User: The target is the P2 phage tail completion R family protein from Desulfovibrionaceae.

Target sequence: MRKLQALTKALQTAGAASDATHAFADRGVLMPTGRDLGHGIEIGRFKYDAVIQLERYPDDAYALLAFVTAWLQEHDPDREAYGLADPDVDVSLNDDRTADVELSVEFEEALELVPDESGPIEFNGQRWRVAEVPIDVADALESMEGRADAG

Starting binder: SSLEEEAVRRMKKIKRDNPGVSKKSRHTYYFVEWQFERLRNNAGDKDKTKEILESLKKALKKMKKLLEEEDNVLEEQYEIYRLIIKVYEEYKGQ

Structure prediction before any mutation:
């Protein structure tokens, strides 16, 4: 649940106190895939309903909603491509100018494995560990940077 | 307490065994479980305990509304609600 953990951490920078924040997955689905990524594999995907409950949030709830919206566009840009639902939100204003906020965010994460002879996972006659699969750095670096520098 | 442990057990069981329980009701069970954890972690802090008990009171009001308004509410949901009230009163009387 790496995306949920990352969003929860980001909310702390936006003013959510750790002792007043509760984050969990409500229902999840493991989807086997087995895609060859070159330097490793995608063994599957994990799709889950992330829930974040904020108790007595001390700042502007509207600004919080804007923060979450911006974070998702920046850090989870492929949501539409995966058919993920827009976040659902419930805000209740308290008398003391705080707000109780519940966020429901659908996330989908790749489960990637790299070869590792000492790894804890056995699959297809070899051993693996969980890690982000590296891409061919030379090809990716040339492609992403382009050839703007003619000299 | 033994009442709190039983309430947590039943909330976890109803979420696991009953896919027909509404999303809103499941979220209230997660919230109550969390508030019980906060009460244990803040034992001896009277101001924090008062704050957490207010949050439980709000959750109980929300649960009551859901029990009254939703279709196909399970009898176990009513039993869990009553049990959470007993746990709330136990903490309030400390």
């Amino acid at each position: 649940m790496r995306k949920l953990q990352a969003l929860t951490k980001a909310l702390q920078t936006a003013g959510a106190a750790s002792d007043a924040t509760h984050a969990f997955a409500d229902r999840g689905v493991l989807m086997p895939t087995g895609r060859d990524l070159g330097h490793g594999i995608e063994i599957g995907r994990f799709k889950y309903d992330a829930v974040i409950q904020l108790e007595r949030y001390p700042d502007d709830a509207y600004a919080l909603l804007a923060f979450v919206t911006a974070w998702l566009q920046e850090h989870d840009p492929d949501r539409e491509a995966y058919g993920l639902a827009d976040p659902d939100v419930d805000v209740s204003l308290n008398d003391d100018r705080t707000a109780d906020v519940e966020l429901s965010v659908e996330f989908e994460e790749a489960l990637e494995l790299v070869p590792d002879e000492s790894g804890p996972i056995e699959f297809n006659g070899q051993r693996w560990r969980v890690a982000e699969v590296p891409i061919d750095v030379a090809d990716a670096l040339e492609s992403m940077e382009g050839r703007a520098d003619a000299g | 307490s033994s009442l709190e442990e039983e309430a947590v057990r039943r909330m976890k069981k109803i979420k696991r065994d009953n896919p027909g329980v509404s999303k809103k009701s499941r979220h209230t069970y997660y919230f109550v479980e969390w508030q019980f954890e906060r009460l244990r972690n803040n034992a001896g802090d009277k101001d924090k305990t008062k704050e957490i008990l207010e949050s439980l009171k709000k959750a109980l009001k929300k649960m009551k509304k859901l029990l009254e308004e939703e279709d196909n509410v399970l009898e176990e949901q009513y039993e869990i609600y009553r049990l959470i009230i007993k746990v709330y009163e136990e903490y309030k009387g400390q």

Reply: Every structure and binding effect described here is a computational prediction, not a measurement.

User: What does K58G do to the binder?

Reply: It brings a predicted loss. Lys58, on the binder's third helix, forms a salt bridge with the target's Asp100 and a hydrogen bond with its Asn94, despite lying near its positive Arg56. Glycine has no side chain to make these contacts and may also loosen the helix. A new salt bridge from binder Lys62 to target Asp90 apparently cannot compensate. The starting design remains the baseline.

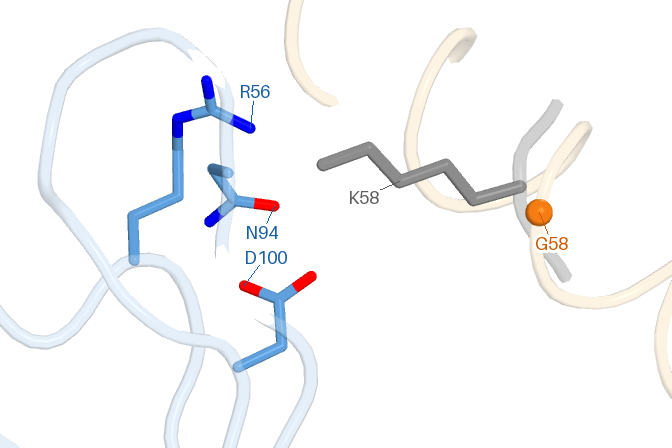
K58G is shown with target Arg56, Asn94 and Asp100, with the old side chain in gray, the new in orange and target residues in blue. Here and below, any dashes link polar atoms that lie close in one sampled model; a bond that most other predictions lack is treated as absent in the text.

User: What about R26E, H27N and F31Y together, on the second helix?

Reply: This variant ranks lower and is dropped. Binder Arg26 pairs with target Asp26 while lying near target Arg27; glutamate reverses that, pairing with the arginine but facing the aspartate's like charge. Binder Asn27 gains a hydrogen bond to target Ser104, but loses histidine's bond to target Asp26 and its packing against Val51. Binder Tyr31 adds a hydrogen bond to target Glu55. Weaker pairing around the target's Asp26 may matter, though no replacement is isolated here.

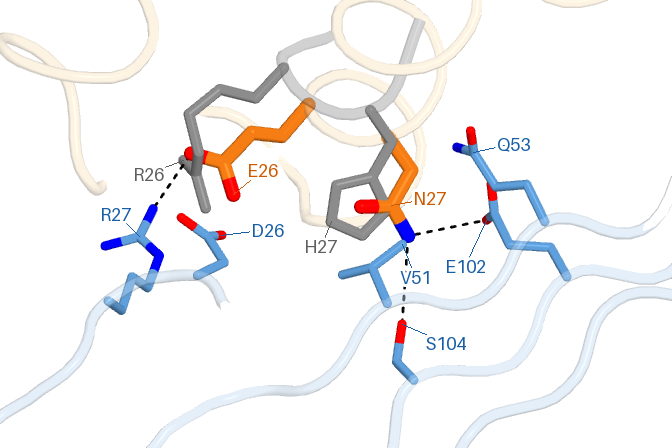
H27N and R26E are shown with target Asp26, Arg27, Val51, Gln53, Glu102 and Ser104.

User: How do Y30H, K48E and Y81R fare together?

Reply: They give a predicted gain and become the baseline. On the binder's second helix, His30 keeps tyrosine's contact with target Phe24 but not with target Asp26. On the third, Glu48 gives up lysine's salt bridge to target Asp19. Position 81, on the fourth, makes no lasting contact either way.

Elsewhere, binder Lys24 now pairs with target Asp88, binder His27 rests against target Phe24, and binder Gln35 hydrogen-bonds to target Glu55. The benefit may lie in these shifts, but no single replacement can be credited.

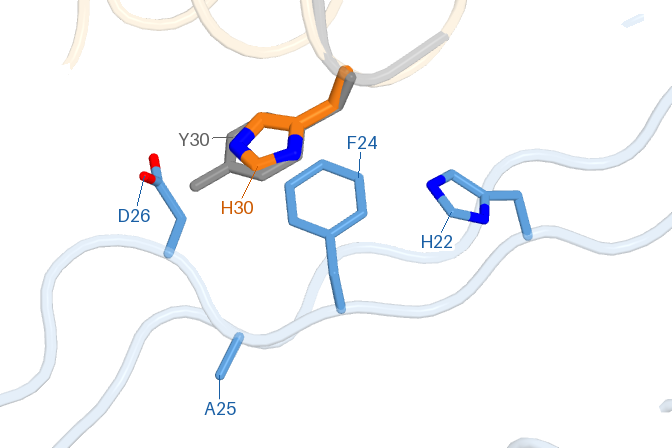
Y30H is shown with target His22, Phe24, Ala25 and Asp26.

User: And K23H on that baseline?

Reply: It is expected to be a weaker binder, so Lys23 stays. This second-helix lysine only grazes the target's Asp88 and Ser104, and histidine only grazes its Asp49. Binder His27 also loses its hydrogen bond to target Asp26. That indirect change, or removing a positive charge near acidic residues, could explain the result.

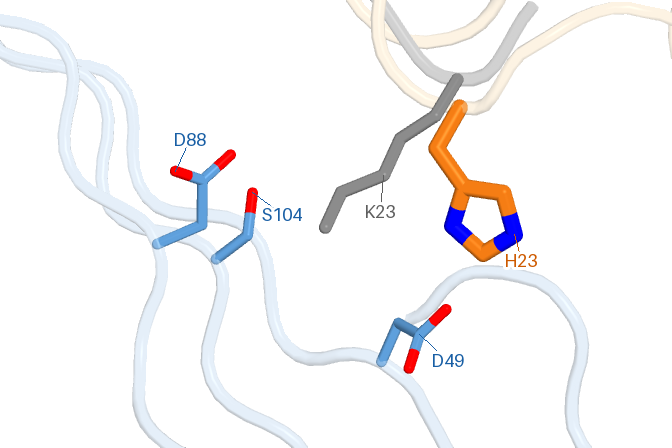
K23H is shown with target Asp49, Asp88 and Ser104.

User: What happens with R38K?

Reply: The variant ranks higher, and Lys38 is carried forward. Either side chain reaches from the binder's second helix to form a salt bridge with target Glu55, and lysine also comes near the like charge of target Arg56. Those local contacts do not explain the improvement. A salt bridge that appears between binder Lys23 and target Asp49 may contribute.

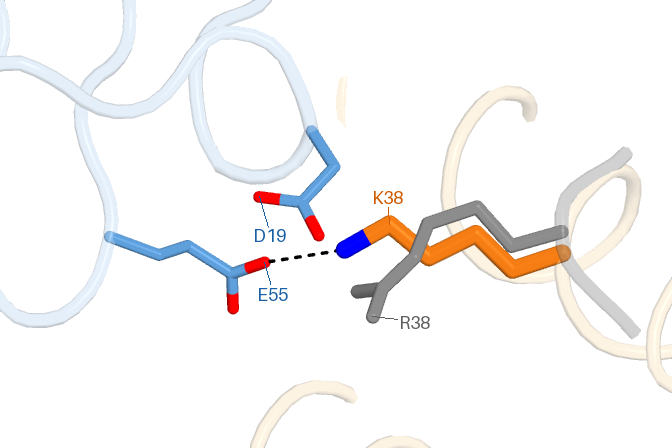
R38K is shown with target Asp19 and Glu55.

User: Does K15L make a difference?

Reply: The ranking is about the same, and the baseline stands. Lys15, on the binder's first helix, just brushes target Arg27, while leucine makes no lasting contact. There seems to be little interaction to lose.

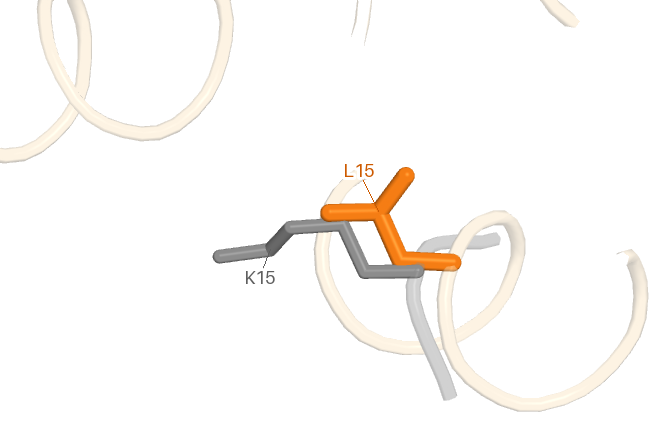
K15L is shown, with no target residue near enough to draw.

User: What does H27Y do?

Reply: It yields a predicted gain and joins the baseline. In the binder's second helix, His27 lies against the target's Phe24, Asp26, Val51 and Glu102, and makes a backbone hydrogen bond involving its Gln53. Tyrosine keeps all that, and also reaches target Ser104 for packing and a hydrogen bond.

Histidine's hydrogen bonds to target Asp26 and Glu102 disappear, as does the salt bridge between binder Lys23 and target Asp49. The larger ring and its hydroxyl probably fit this partly hydrophobic, partly polar patch well enough to outweigh them.

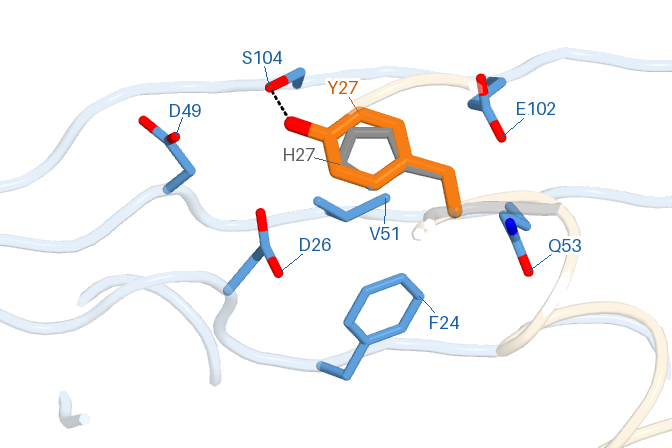
H27Y is shown with target Phe24, Asp26, Asp49, Val51, Gln53, Glu102 and Ser104.

User: How about combining P19S, E51Y and K58I?

Reply: The combination ranks lower and is set aside. Binder loop position 19 skims target Arg27 as either proline or serine. On the third helix, Tyr51 loses glutamate's salt bridge and packing with target Arg56, and Ile58 loses lysine's links to target Asn94 and Asp100. Removing these charged partners is a plausible cause, consistent with K58G, though their shares cannot be separated.

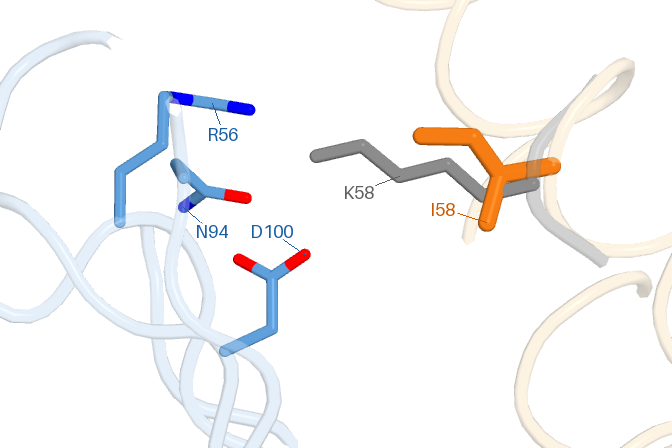
K58I is shown with target Arg56, Asn94 and Asp100.

User: And P19A by itself?

Reply: No real change is predicted, so the baseline keeps proline. Alanine in this binder loop touches target Arg27 just as lightly, suggesting that proline's rigid ring is not essential.

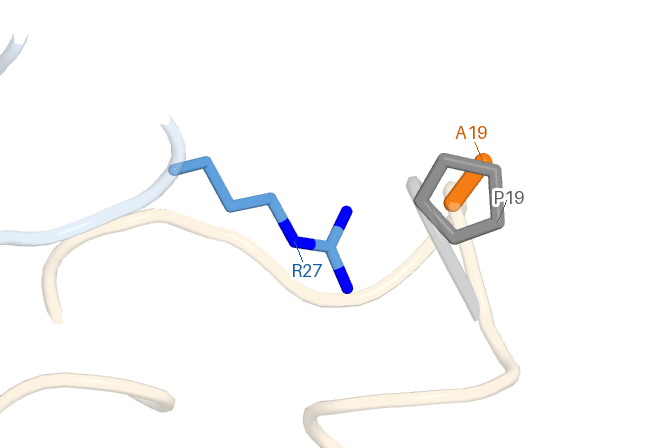
P19A is shown with target Arg27.

User: What is the effect of E51D?

Reply: It ranks level with the baseline and is not adopted. Binder Glu51 lies against target Arg56 and forms a salt bridge with it, whereas the shorter aspartate hardly reaches it. That bridge therefore seems dispensable, at least while the negative charge remains.

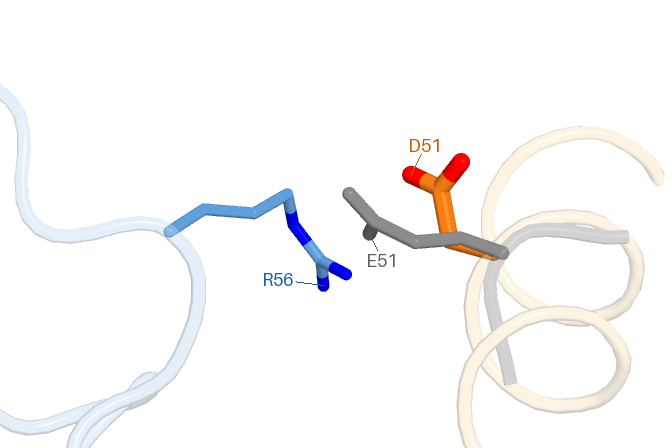
E51D is shown with target Arg56.

User: What does F31Y do on its own?

Reply: Predicted binding is essentially unchanged, and Phe31 stays. Either binder ring rests against the target's Gln53 and Glu55. Tyrosine adds a hydrogen bond to that glutamate, and binder Lys58 no longer sits near target Arg56. The new bond may merely replace bonds to water. This hints that the earlier loss involving F31Y arose at binder positions 26 or 27, although that baseline was different.

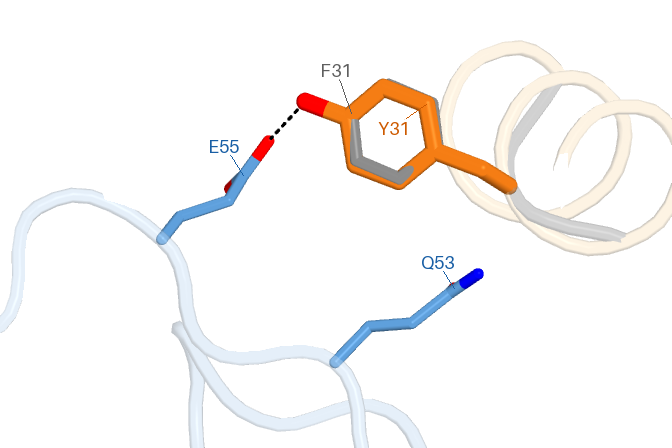
F31Y is shown with target Gln53 and Glu55.

User: What about P19W, H30M and K58N together?

Reply: The predicted loss is large, and the baseline is retained. Binder Trp19 gains packing and a backbone hydrogen bond with target Arg27, while binder Met30 lies against target Phe24 as histidine does. Binder Asn58 hydrogen-bonds to the target's Asn94 and Asp100 but, being neutral, cannot form the salt bridge. Losing that charge may contribute, yet the contacts do not explain so steep a drop, and no replacement can be singled out.

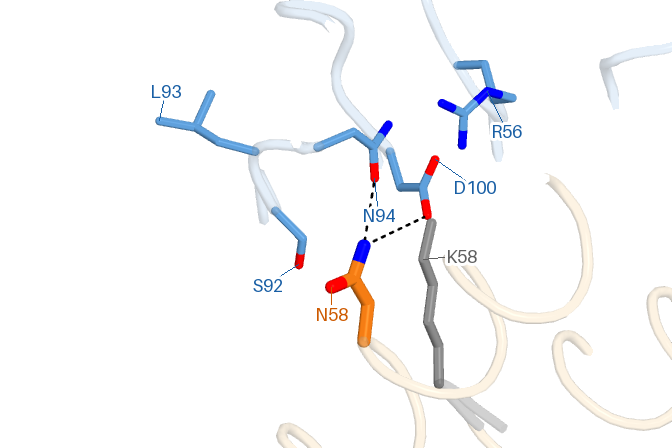
K58N is shown with target Arg56, Ser92, Leu93, Asn94 and Asp100.

User: How does P19L compare?

Reply: It ranks about the same and is not kept. Like proline and alanine, leucine in this binder loop only brushes target Arg27, so its extra hydrophobic surface appears to go unused.

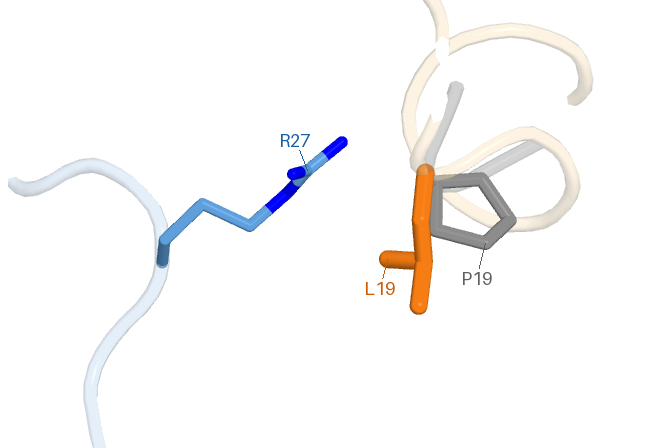
P19L is shown with target Arg27.

User: What comes of N72D?

Reply: The prediction is neutral, leaving the baseline as it is. Neither asparagine nor aspartate in this binder loop makes lasting contact with the target, so the added charge presumably has no partner there.

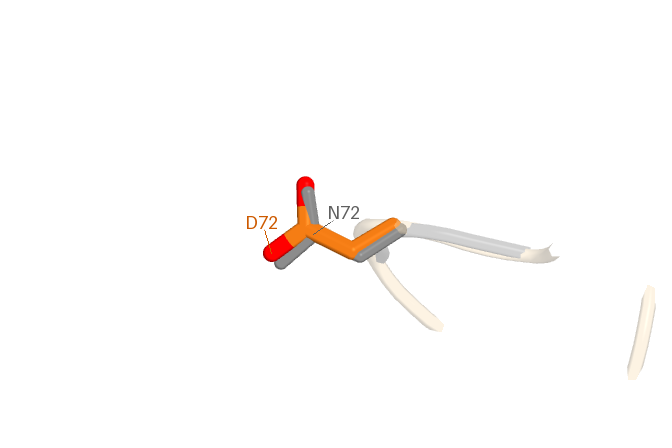
N72D is shown, with no target residue near enough to draw.

User: And N18K?

Reply: Expected binding holds steady, and Asn18 remains. Both side chains only skim target Arg27 from the binder's loop, probably too loosely for lysine's like charge to matter.

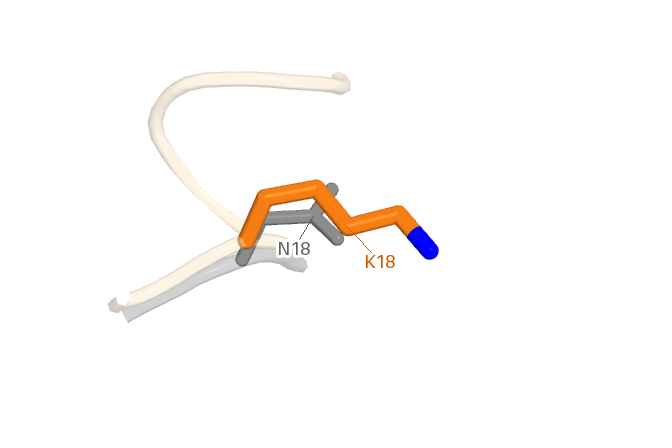
N18K is shown with target Arg27.

User: What does H30R do?

Reply: There is no clear predicted gain or loss, so His30 stays. Arginine lies against target Phe24 just as histidine does, suggesting that this binder position can make the contact without an aromatic ring.

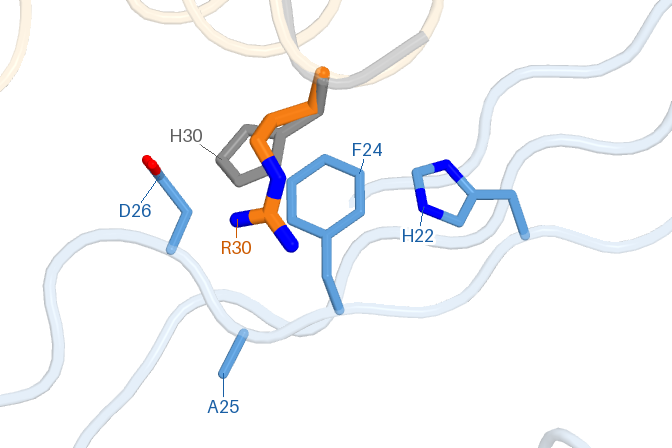
H30R is shown with target His22, Phe24, Ala25 and Asp26.

User: Which design is best overall?

Reply: The one carrying H27Y, Y30H, R38K, K48E and Y81R. It is expected to be a far stronger binder than the starting design, and its interface is predicted with confidence.

Final binder: SSLEEEAVRRMKKIKRDNPGVSKKSRYTYHFVEWQFEKLRNNAGDKDETKEILESLKKALKKMKKLLEEEDNVLEEQYEIRRLIIKVYEEYKGQ

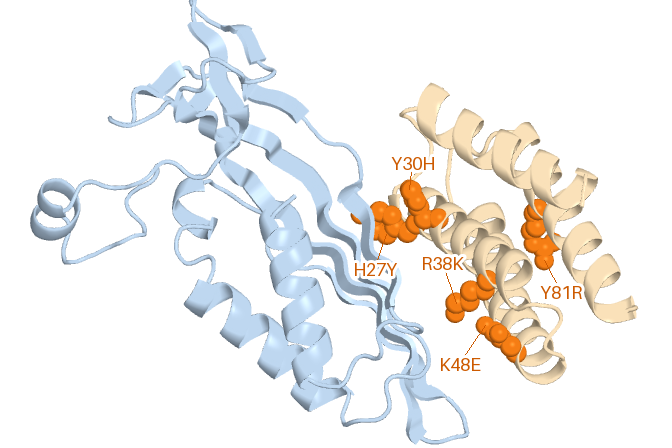
The final complex shows the target in pale blue and the binder in pale orange, with side chains that differ from the start as orange spheres.

User: What does this target want from a binder?

Reply: The predictions favor a helix laying rings across the target's strands, with support from a neighboring helix. Binder Tyr27 covers the target's patch around Phe24 and Val51 and reaches its Ser104. Binder Phe31 lies against target Gln53 and Glu55, and binder Trp34, which no variant changes, covers target Ala20, Thr21 and His22. Histidine or arginine serves at binder position 30.

Around the rings, positive side chains meet the target's acids: binder Lys24 pairs with Asp88, Asp90 and Glu102, Arg26 with Asp26, Lys38 with Glu55, Lys58 with Asp100, and Lys62 with Glu102. The binder's Gln35 and Ser55 hydrogen-bond to target Glu55, and either acidic residue suits binder position 51, near target Arg56.

The predictions argue against giving up binder Lys58, since every variant lacking it ranks lower, although only glycine appears alone. They also disfavor histidine at binder position 23 and, less certainly, Glu26 together with Asn27. The single replacements at peripheral binder positions 15, 18, 19 and 72 offer no predicted benefit.